User: The target is the BolA-like protein from Aconoidasida.

Target sequence: MMALVEEKIRSALSPSILRLVDKSGGCGASFEAVIVSTMFEGKSLIDRHRLVNAAIAEEMSTIHAFSMKCHTPKEWEEKNKSQ

Starting binder: SKAKRQKKALAKIVKKIERVINRKTGKKAKKILKSRLKGIKKTINSDIEDSDLSKKELRRITLDRLELMVKIMGKSFLFPFFKKIVNKELDKLN

Computed backbone of the complex, before any changes:
């Protein structure tokens, strides 16, 4: 489940950063994700979430919880700028 | 602060939605819906912290995620109850 979810997100969104954590101890039922992608540029937060949901639509029927943060590379750099 | 008020409103929404889930769904569906609701709360709390959401934007992302959740579960009859809760609690925000 985790490898398939990762592959589909990479294929659909070409993220520069993808952090995917299985919160269900490897059962594939609960994930947290940080996704940084240029495909989020110019998109509302709701549209970004919809892109991710569409990329893993088949897997969403078996995933119980999927939380996500969706950033552009510019937003990600600004978030980490204080170093 | 705006973010603190929005997160507090979301917490109330989630609690009230959990009550509807408890009353209107069976054991298996209840467990899955509550787990999905927990993920939704975490995602929206992160959005509140990161994105300086207007009340209109908070309403839209909350309803969109709840609608998707019930559609996936084949429980779309729940959505009108959730929509009423969300709108009522968010209308209390200035």
């Amino acid at each position: 489940m985790m490898a398939l979810v990762e592959e589909k997100i990479r294929s659909a969104l070409s993220p520069s950063i993808l952090r995917l954590v299985d919160k269900s101890g490897g059962c594939g039922a609960s994930f947290e994700a940080v996704i940084v992608s240029t495909m989020f540029e110019g998109k509302s937060l709701i549209d970004r979430h919809r892109l991710v949901n569409a990329a893993i639509a088949e897997e969403m029927s078996t995933i119980h919880a999927f939380s996500m943060k969706c950033h552009t590379p510019k937003e990600w750099e600004e978030k980490n700028k204080s170093q | 602060s705006k973010a603190k008020r929005q997160k507090k409103a979301l917490a109330k929404i989630v609690k009230k939605i959990e009550r509807v889930i408890n009353r209107k769904t069976g054991k298996k569906a209840k467990k899955i819906l509550k787990s999905r609701l927990k993920g939704i709360k975490k995602t929206i709390n992160s959005d509140i912290e990161d994105s300086d959401l207007s009340k209109k934007e908070l309403r839209r992302i909350t309803l969109d995620r709840l609608e998707l959740m019930v559609k996936i579960m084949g429980k779309s009859f729940l959505f009108p109850f959730f929509k009423k809760i969300v709108n009522k609690e968010l209308d209390k925000l200035n």

Reply: Every structure and every effect on binding described here comes from computation, not experiment.

User: The first mutant is S35V, in the binder's second helix, where S35 only grazes target H64. How does it rate for binding?

Reply: Neutral, by the prediction. Valine rests more fully against H64, but the added contact seems to count for little. The starting design remains the parent.

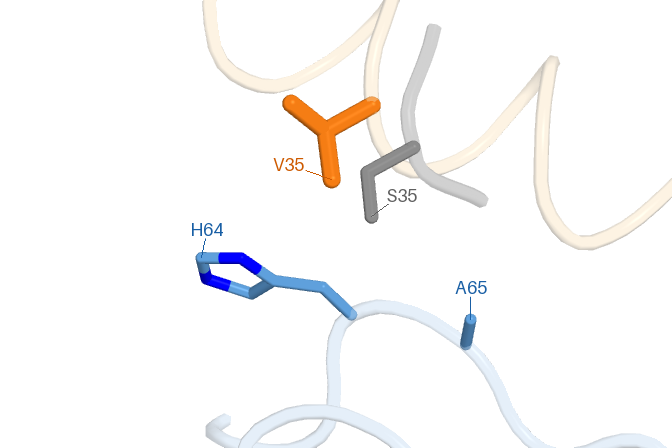
S35V beside target H64 and A65, with the old side chain in gray, the new one in orange and target residues in blue. Dashes in these pictures mark polar contacts in a single prediction; the discussion ignores those that don't recur across predictions.

User: Binder R36 hydrogen-bonds to the backbone of target M60 and I63 and lies against H64, while binder D50 forms a salt bridge with target K79. Would R36N with D50Y help or hurt?

Reply: Hurt, the model says, and it cannot place this mutant reliably. Asparagine may be too short for those backbone bonds, and tyrosine lacks the charge to pair with K79. Either could be responsible.

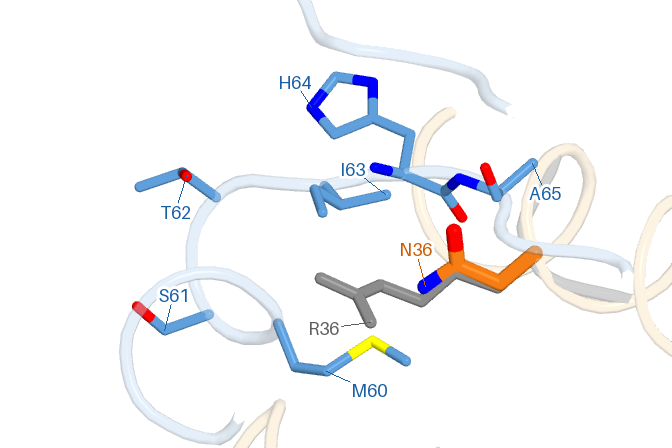
R36N, with the mutant laid onto the parent's pose, near target M60, I63 and H64.

User: Binder G39, in the second helix, hardly reaches target A65. Gain, loss or no change from G39A?

Reply: A predicted gain. Alanine sits against the target strand at A65, F66 and S67, and binder I61 now meets target H49. The methyl group probably fills a small gap, and alanine also suits a helix better than glycine. This mutant becomes the parent.

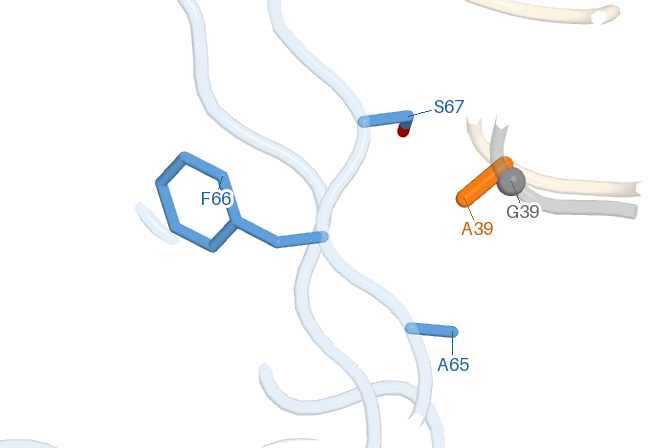
G39A with target A65, F66 and S67.

User: Binder A39 now lies on that strand, and D64, in the third helix, touches target I46 and pairs with R50. True or false: A39P with D64E would favor binding.

Reply: False; it is predicted to disfavor binding strongly, and no dependable pose emerges. Proline probably distorts the helix, though the longer acid at 64 may also fit poorly.

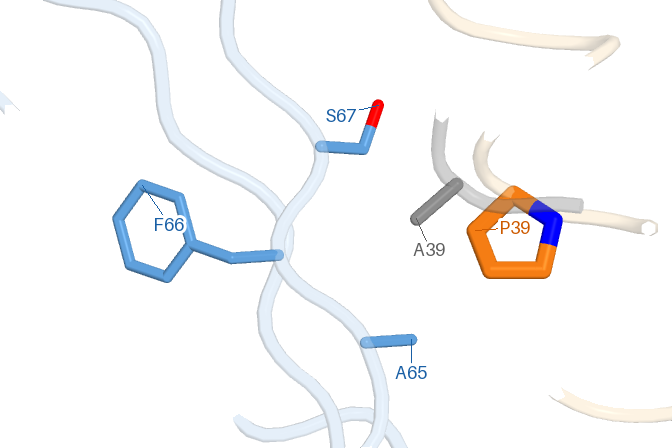
A39P with target A65, F66 and S67.

User: Binder K42 touches target S67 and forms a salt bridge with E32. Binder R65 leans on target H49 and hydrogen-bonds to N53 and the F66 backbone. Is K42L with R65K an upgrade or a downgrade?

Reply: A predicted downgrade. Leucine gives up the salt bridge and only brushes E32 and S67. Lysine hydrogen-bonds to H49 but lets go of N53 and F66. Binder A39 and I61 also lose the F66, S67 and H49 contacts they had gained. The lost charge pair is a plausible cause, but neither mutation appears alone.

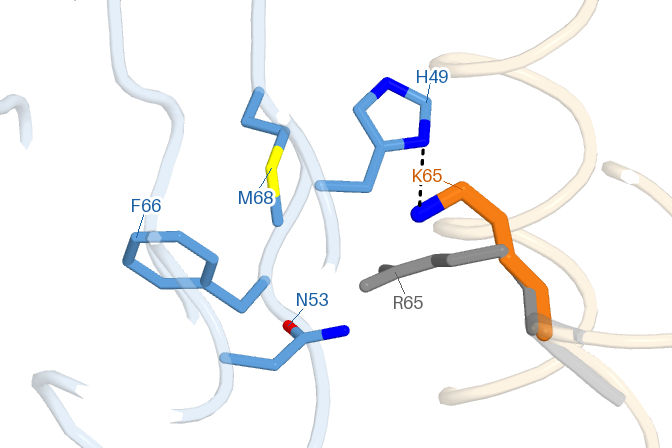
R65K with target H49, N53, F66 and M68.

User: Binder A39 nestles against target A65, F66 and S67. Does A39E give better affinity than the parent has?

Reply: No, far poorer predicted affinity, with no trustworthy placement. A space that suits a methyl group probably cannot hold a long, charged side chain.

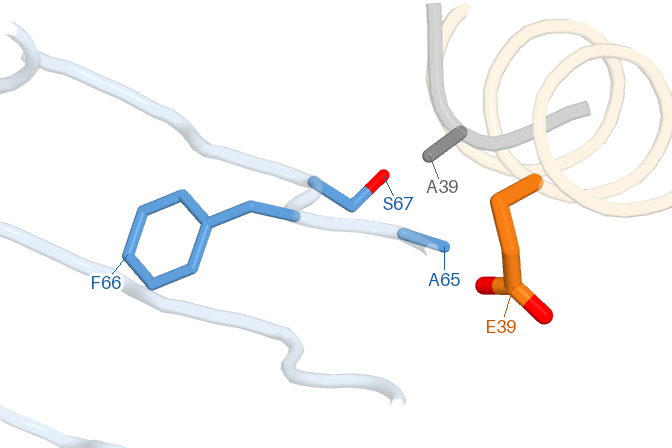
A39E with target A65, F66 and S67.

User: Binder R60, in the third helix, rests on target I46. How does R60V rate?

Reply: Very harmful, most likely; the model finds no clear binding position. Arginine's long carbon chain may cover I46 where valine cannot reach, and valine is also less at home in a helix.

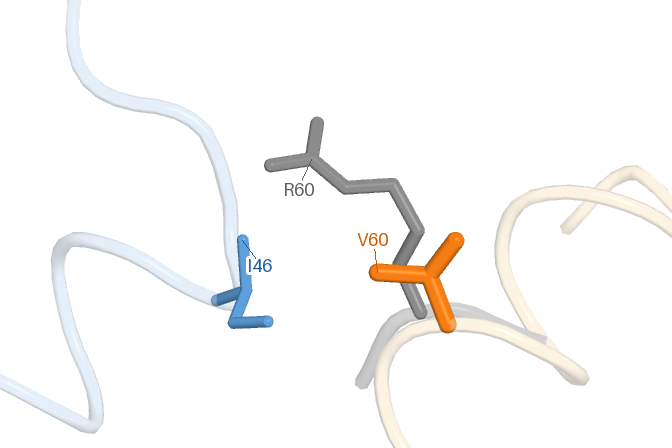
R60V with target I46.

User: Binder N22, in the first helix, has no lasting contact with the target. Would N22D help or hurt?

Reply: Neither, as modelled. Aspartate stays clear of the target too, so its charge presumably matters little. The parent is unchanged.

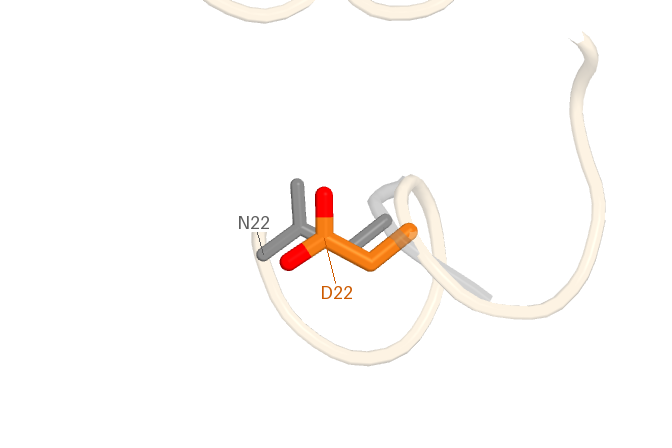
N22D, with no target residue close enough to draw.

User: Binder S35 skims target H64 and A65, and binder A39 sits on A65, F66 and S67. Gain, loss or no change from S35W with A39T?

Reply: A large predicted loss, leaving the pose uncertain. Branched threonine may crowd the strand, as glutamate seemed to. Tryptophan is also much bulkier than the valine tolerated at 35, so both are suspects.

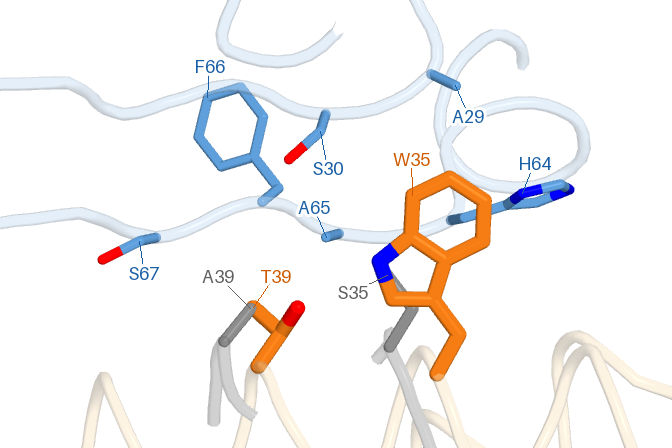
A39T and S35W near target S30, H64, A65, F66 and S67.

User: Binder D47, in the second helix, touches target L45 and hydrogen-bonds to H49. True or false: D47E would favor binding.

Reply: False; the prediction is much worse, with no settled pose. The charge is unchanged, so length probably matters: an extra methylene could push the carboxylate out of position for H49.

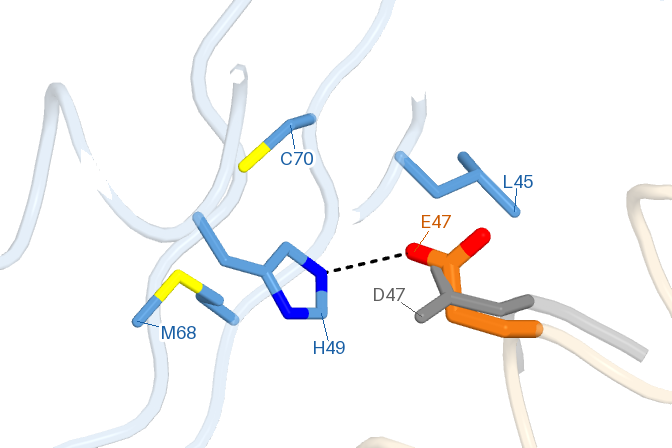
D47E with target L45, H49, M68 and C70.

User: Binder A39 contacts target A65 through S67, and binder I72, in the third helix, lies against target M60 and S61. Is A39N with I72A an upgrade or a downgrade?

Reply: A steep downgrade in the prediction, and the binder cannot be placed with confidence. Asparagine may overfill the space at 39, while alanine at 72 would remove nonpolar cover from M60. Their effects cannot be separated.

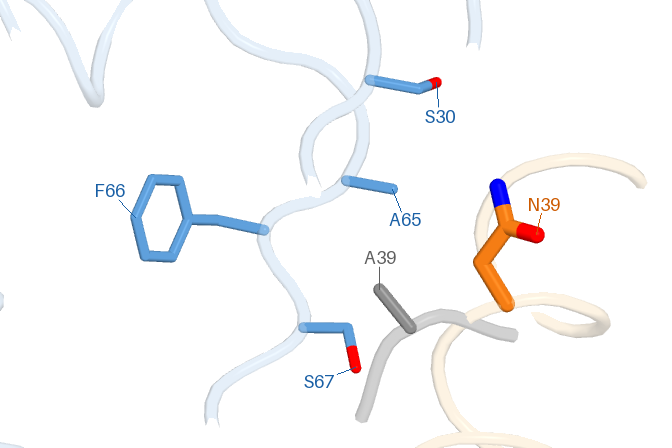
A39N with target S30, A65, F66 and S67.

User: Binder D50 touches target H71 as well as pairing with K79. Does D50P give better affinity?

Reply: No, expected affinity is far poorer, and no reliable pose is found. Proline cannot make the salt bridge and lacks a backbone NH, so it probably disturbs the second helix too.

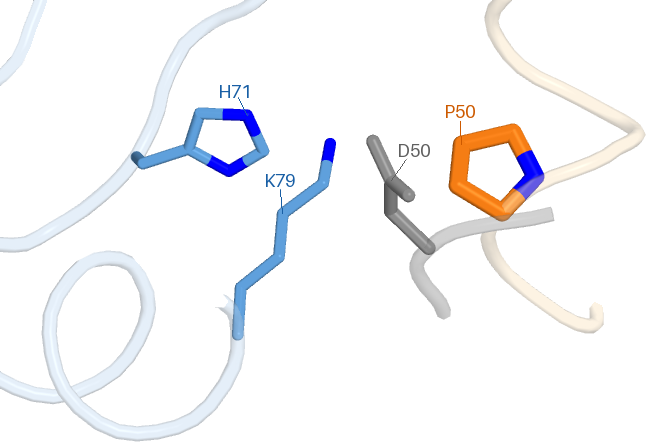
D50P with target H71 and K79.

User: Binder I32 and R36 both lie against target H64. R36 also bonds to the backbone of M60 and I63, and its own backbone bonds to that of H64. How does I32Y with R36F rate?

Reply: Most likely very harmful, with no convincing pose. Phenylalanine cannot donate arginine's side-chain hydrogen bonds, and the new rings might crowd H64. Either mutation could account for it.

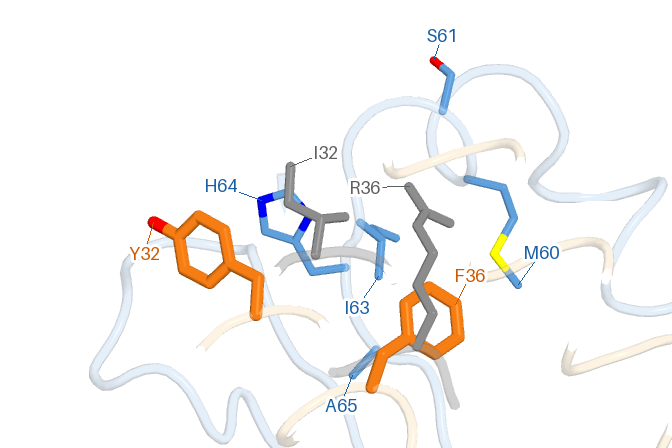
R36F and I32Y near target M60, I63 and H64.

User: Binder S1 makes no steady target contact, while binder R65 touches target H49 and bonds to N53 and the F66 backbone. Would S1N with R65Q help or hurt?

Reply: Help, and by a lot, according to the model. N1 stays off the target. Q65 hydrogen-bonds to H49 in place of arginine's contacts, and binder R36 loses its backbone-to-backbone bond with target H64. The contacts alone don't explain so large a gain. Position 65 is the likelier source, perhaps because a neutral amide suits the area near positive target R50 better than arginine or lysine, but it is never isolated. Both mutations carry into the new parent.

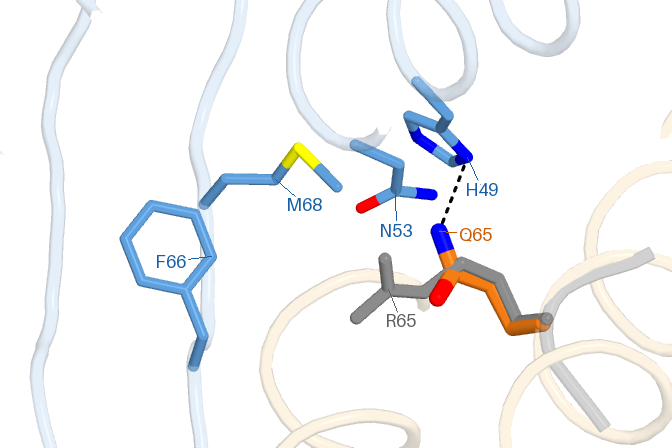
R65Q with target H49, N53, F66 and M68.

User: Binder D52, in a loop, has no regular contact with the target. Gain, loss or no change from D52N?

Reply: No real change is predicted. Asparagine makes no steady contact either, so this charge seems dispensable. The parent stays.

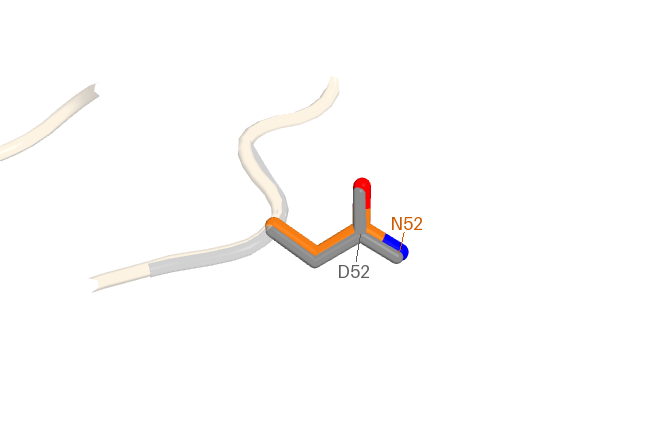
D52N, with no target residue near enough to show.

User: Binder K42 pairs with target E32 and touches S67, though it sits near the like charge of K23. Binder D64 touches target I46 and pairs with R50. True or false: K42Y with D64K would favor binding.

Reply: False; computed binding is much weaker. Tyrosine lies against E32, S67 and K69 without a salt bridge, and K64 faces R50 with the same charge. Binder I61 loses target H49, and binder I72 loses target M60 and S61. Repulsion may be displacing the third helix, though the lost pairing at 42 could contribute.

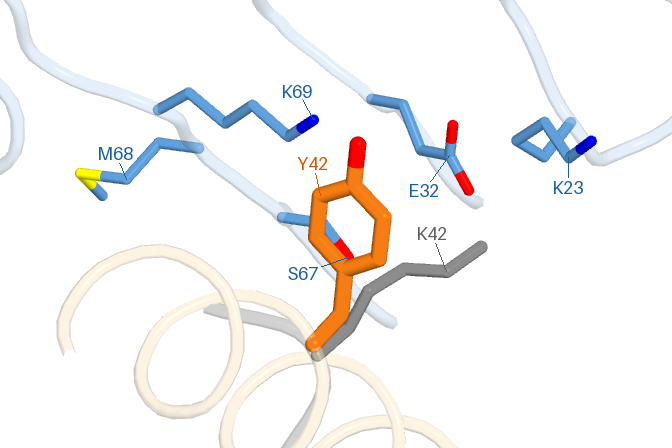
K42Y with target K23, E32, S67 and K69.

User: Binder R36 touches target H64 and bonds to the M60 and I63 backbone, and binder S46 touches target K69. Is R36K with S46K an upgrade or a downgrade?

Reply: A major downgrade, as computed. K36 keeps those bonds and adds a backbone bond to H64, but no longer packs against it; binder S35 does instead. K46 still touches K69, while binder K42 stops packing on target E32 and S67. Lysine beside lysine may be unfavorable, or position 36 may need arginine's broad tip.

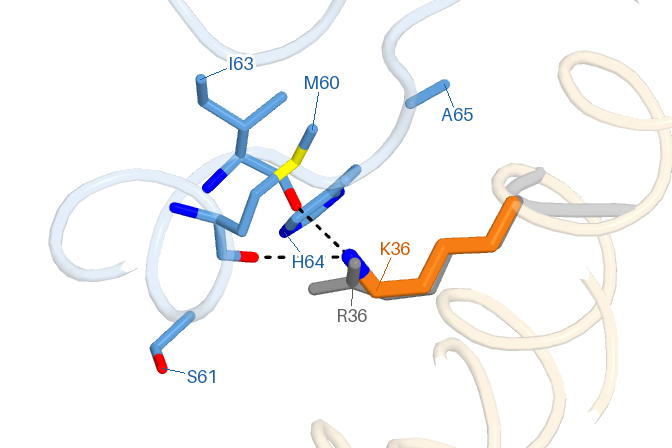
R36K with target M60, I63 and H64.

User: Binder D50 still touches target H71 and pairs with K79. Does D50T give better affinity than the parent has?

Reply: No, poorer predicted affinity. Threonine keeps the H71 contact but loses the salt bridge. Binder L53 picks up target L45, and binder K42 slips off target S67. The missing negative charge is the likely cause, which also fits the tyrosine and proline mutants.

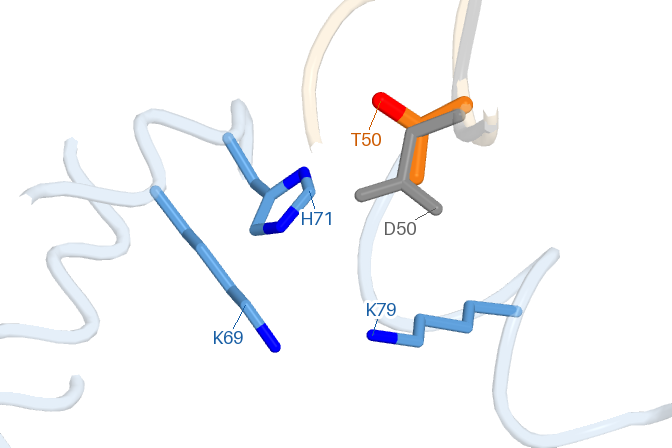
D50T with target K69, H71 and K79.

User: Which design is best overall?

Reply: The one carrying S1N, G39A and R65Q. It has a confidently modelled interface and is predicted to bind far better than the start.

Final binder: NKAKRQKKALAKIVKKIERVINRKTGKKAKKILKSRLKAIKKTINSDIEDSDLSKKELRRITLDQLELMVKIMGKSFLFPFFKKIVNKELDKLN

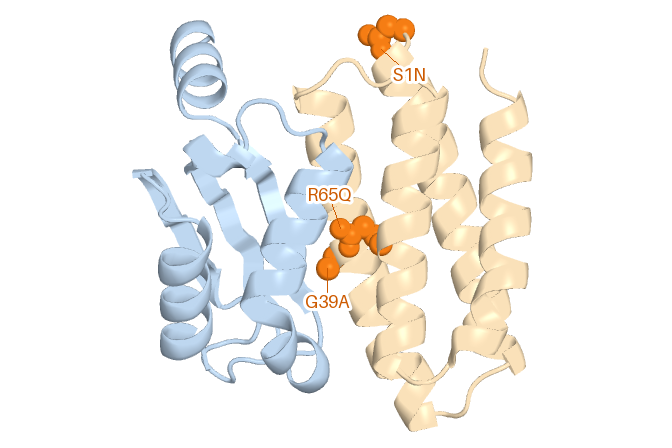
The whole final complex, with the target in pale blue, the binder in pale orange and side chains that differ from the start as orange spheres.

User: What does this target want from a binder?

Reply: The predictions favor an interface carried by the binder's second and third helices. Single mutations support alanine at 39 against target A65 to S67, aspartate at 47 for target H49, aspartate at 50 for target K79, and arginine's long side chain at 60 over target I46.

Paired mutations suggest, less firmly, glutamine at 65 for target H49, arginine at 36 for the target backbone at M60 and I63, lysine at 42 for target E32, and aspartate at 64 for target R50. Nonpolar binder residues complete the modelled surface: I32 on target H64, I61 on L45, I46 and H49, L68 on N53, and I72 on M60 and S61. Binder T43 also bonds to the target M68 backbone.

The predictions disfavor anything larger than alanine at 39, a longer acid at 47, proline in the second helix and broken salt bridges, and probably also positive charges facing target R50 or K69.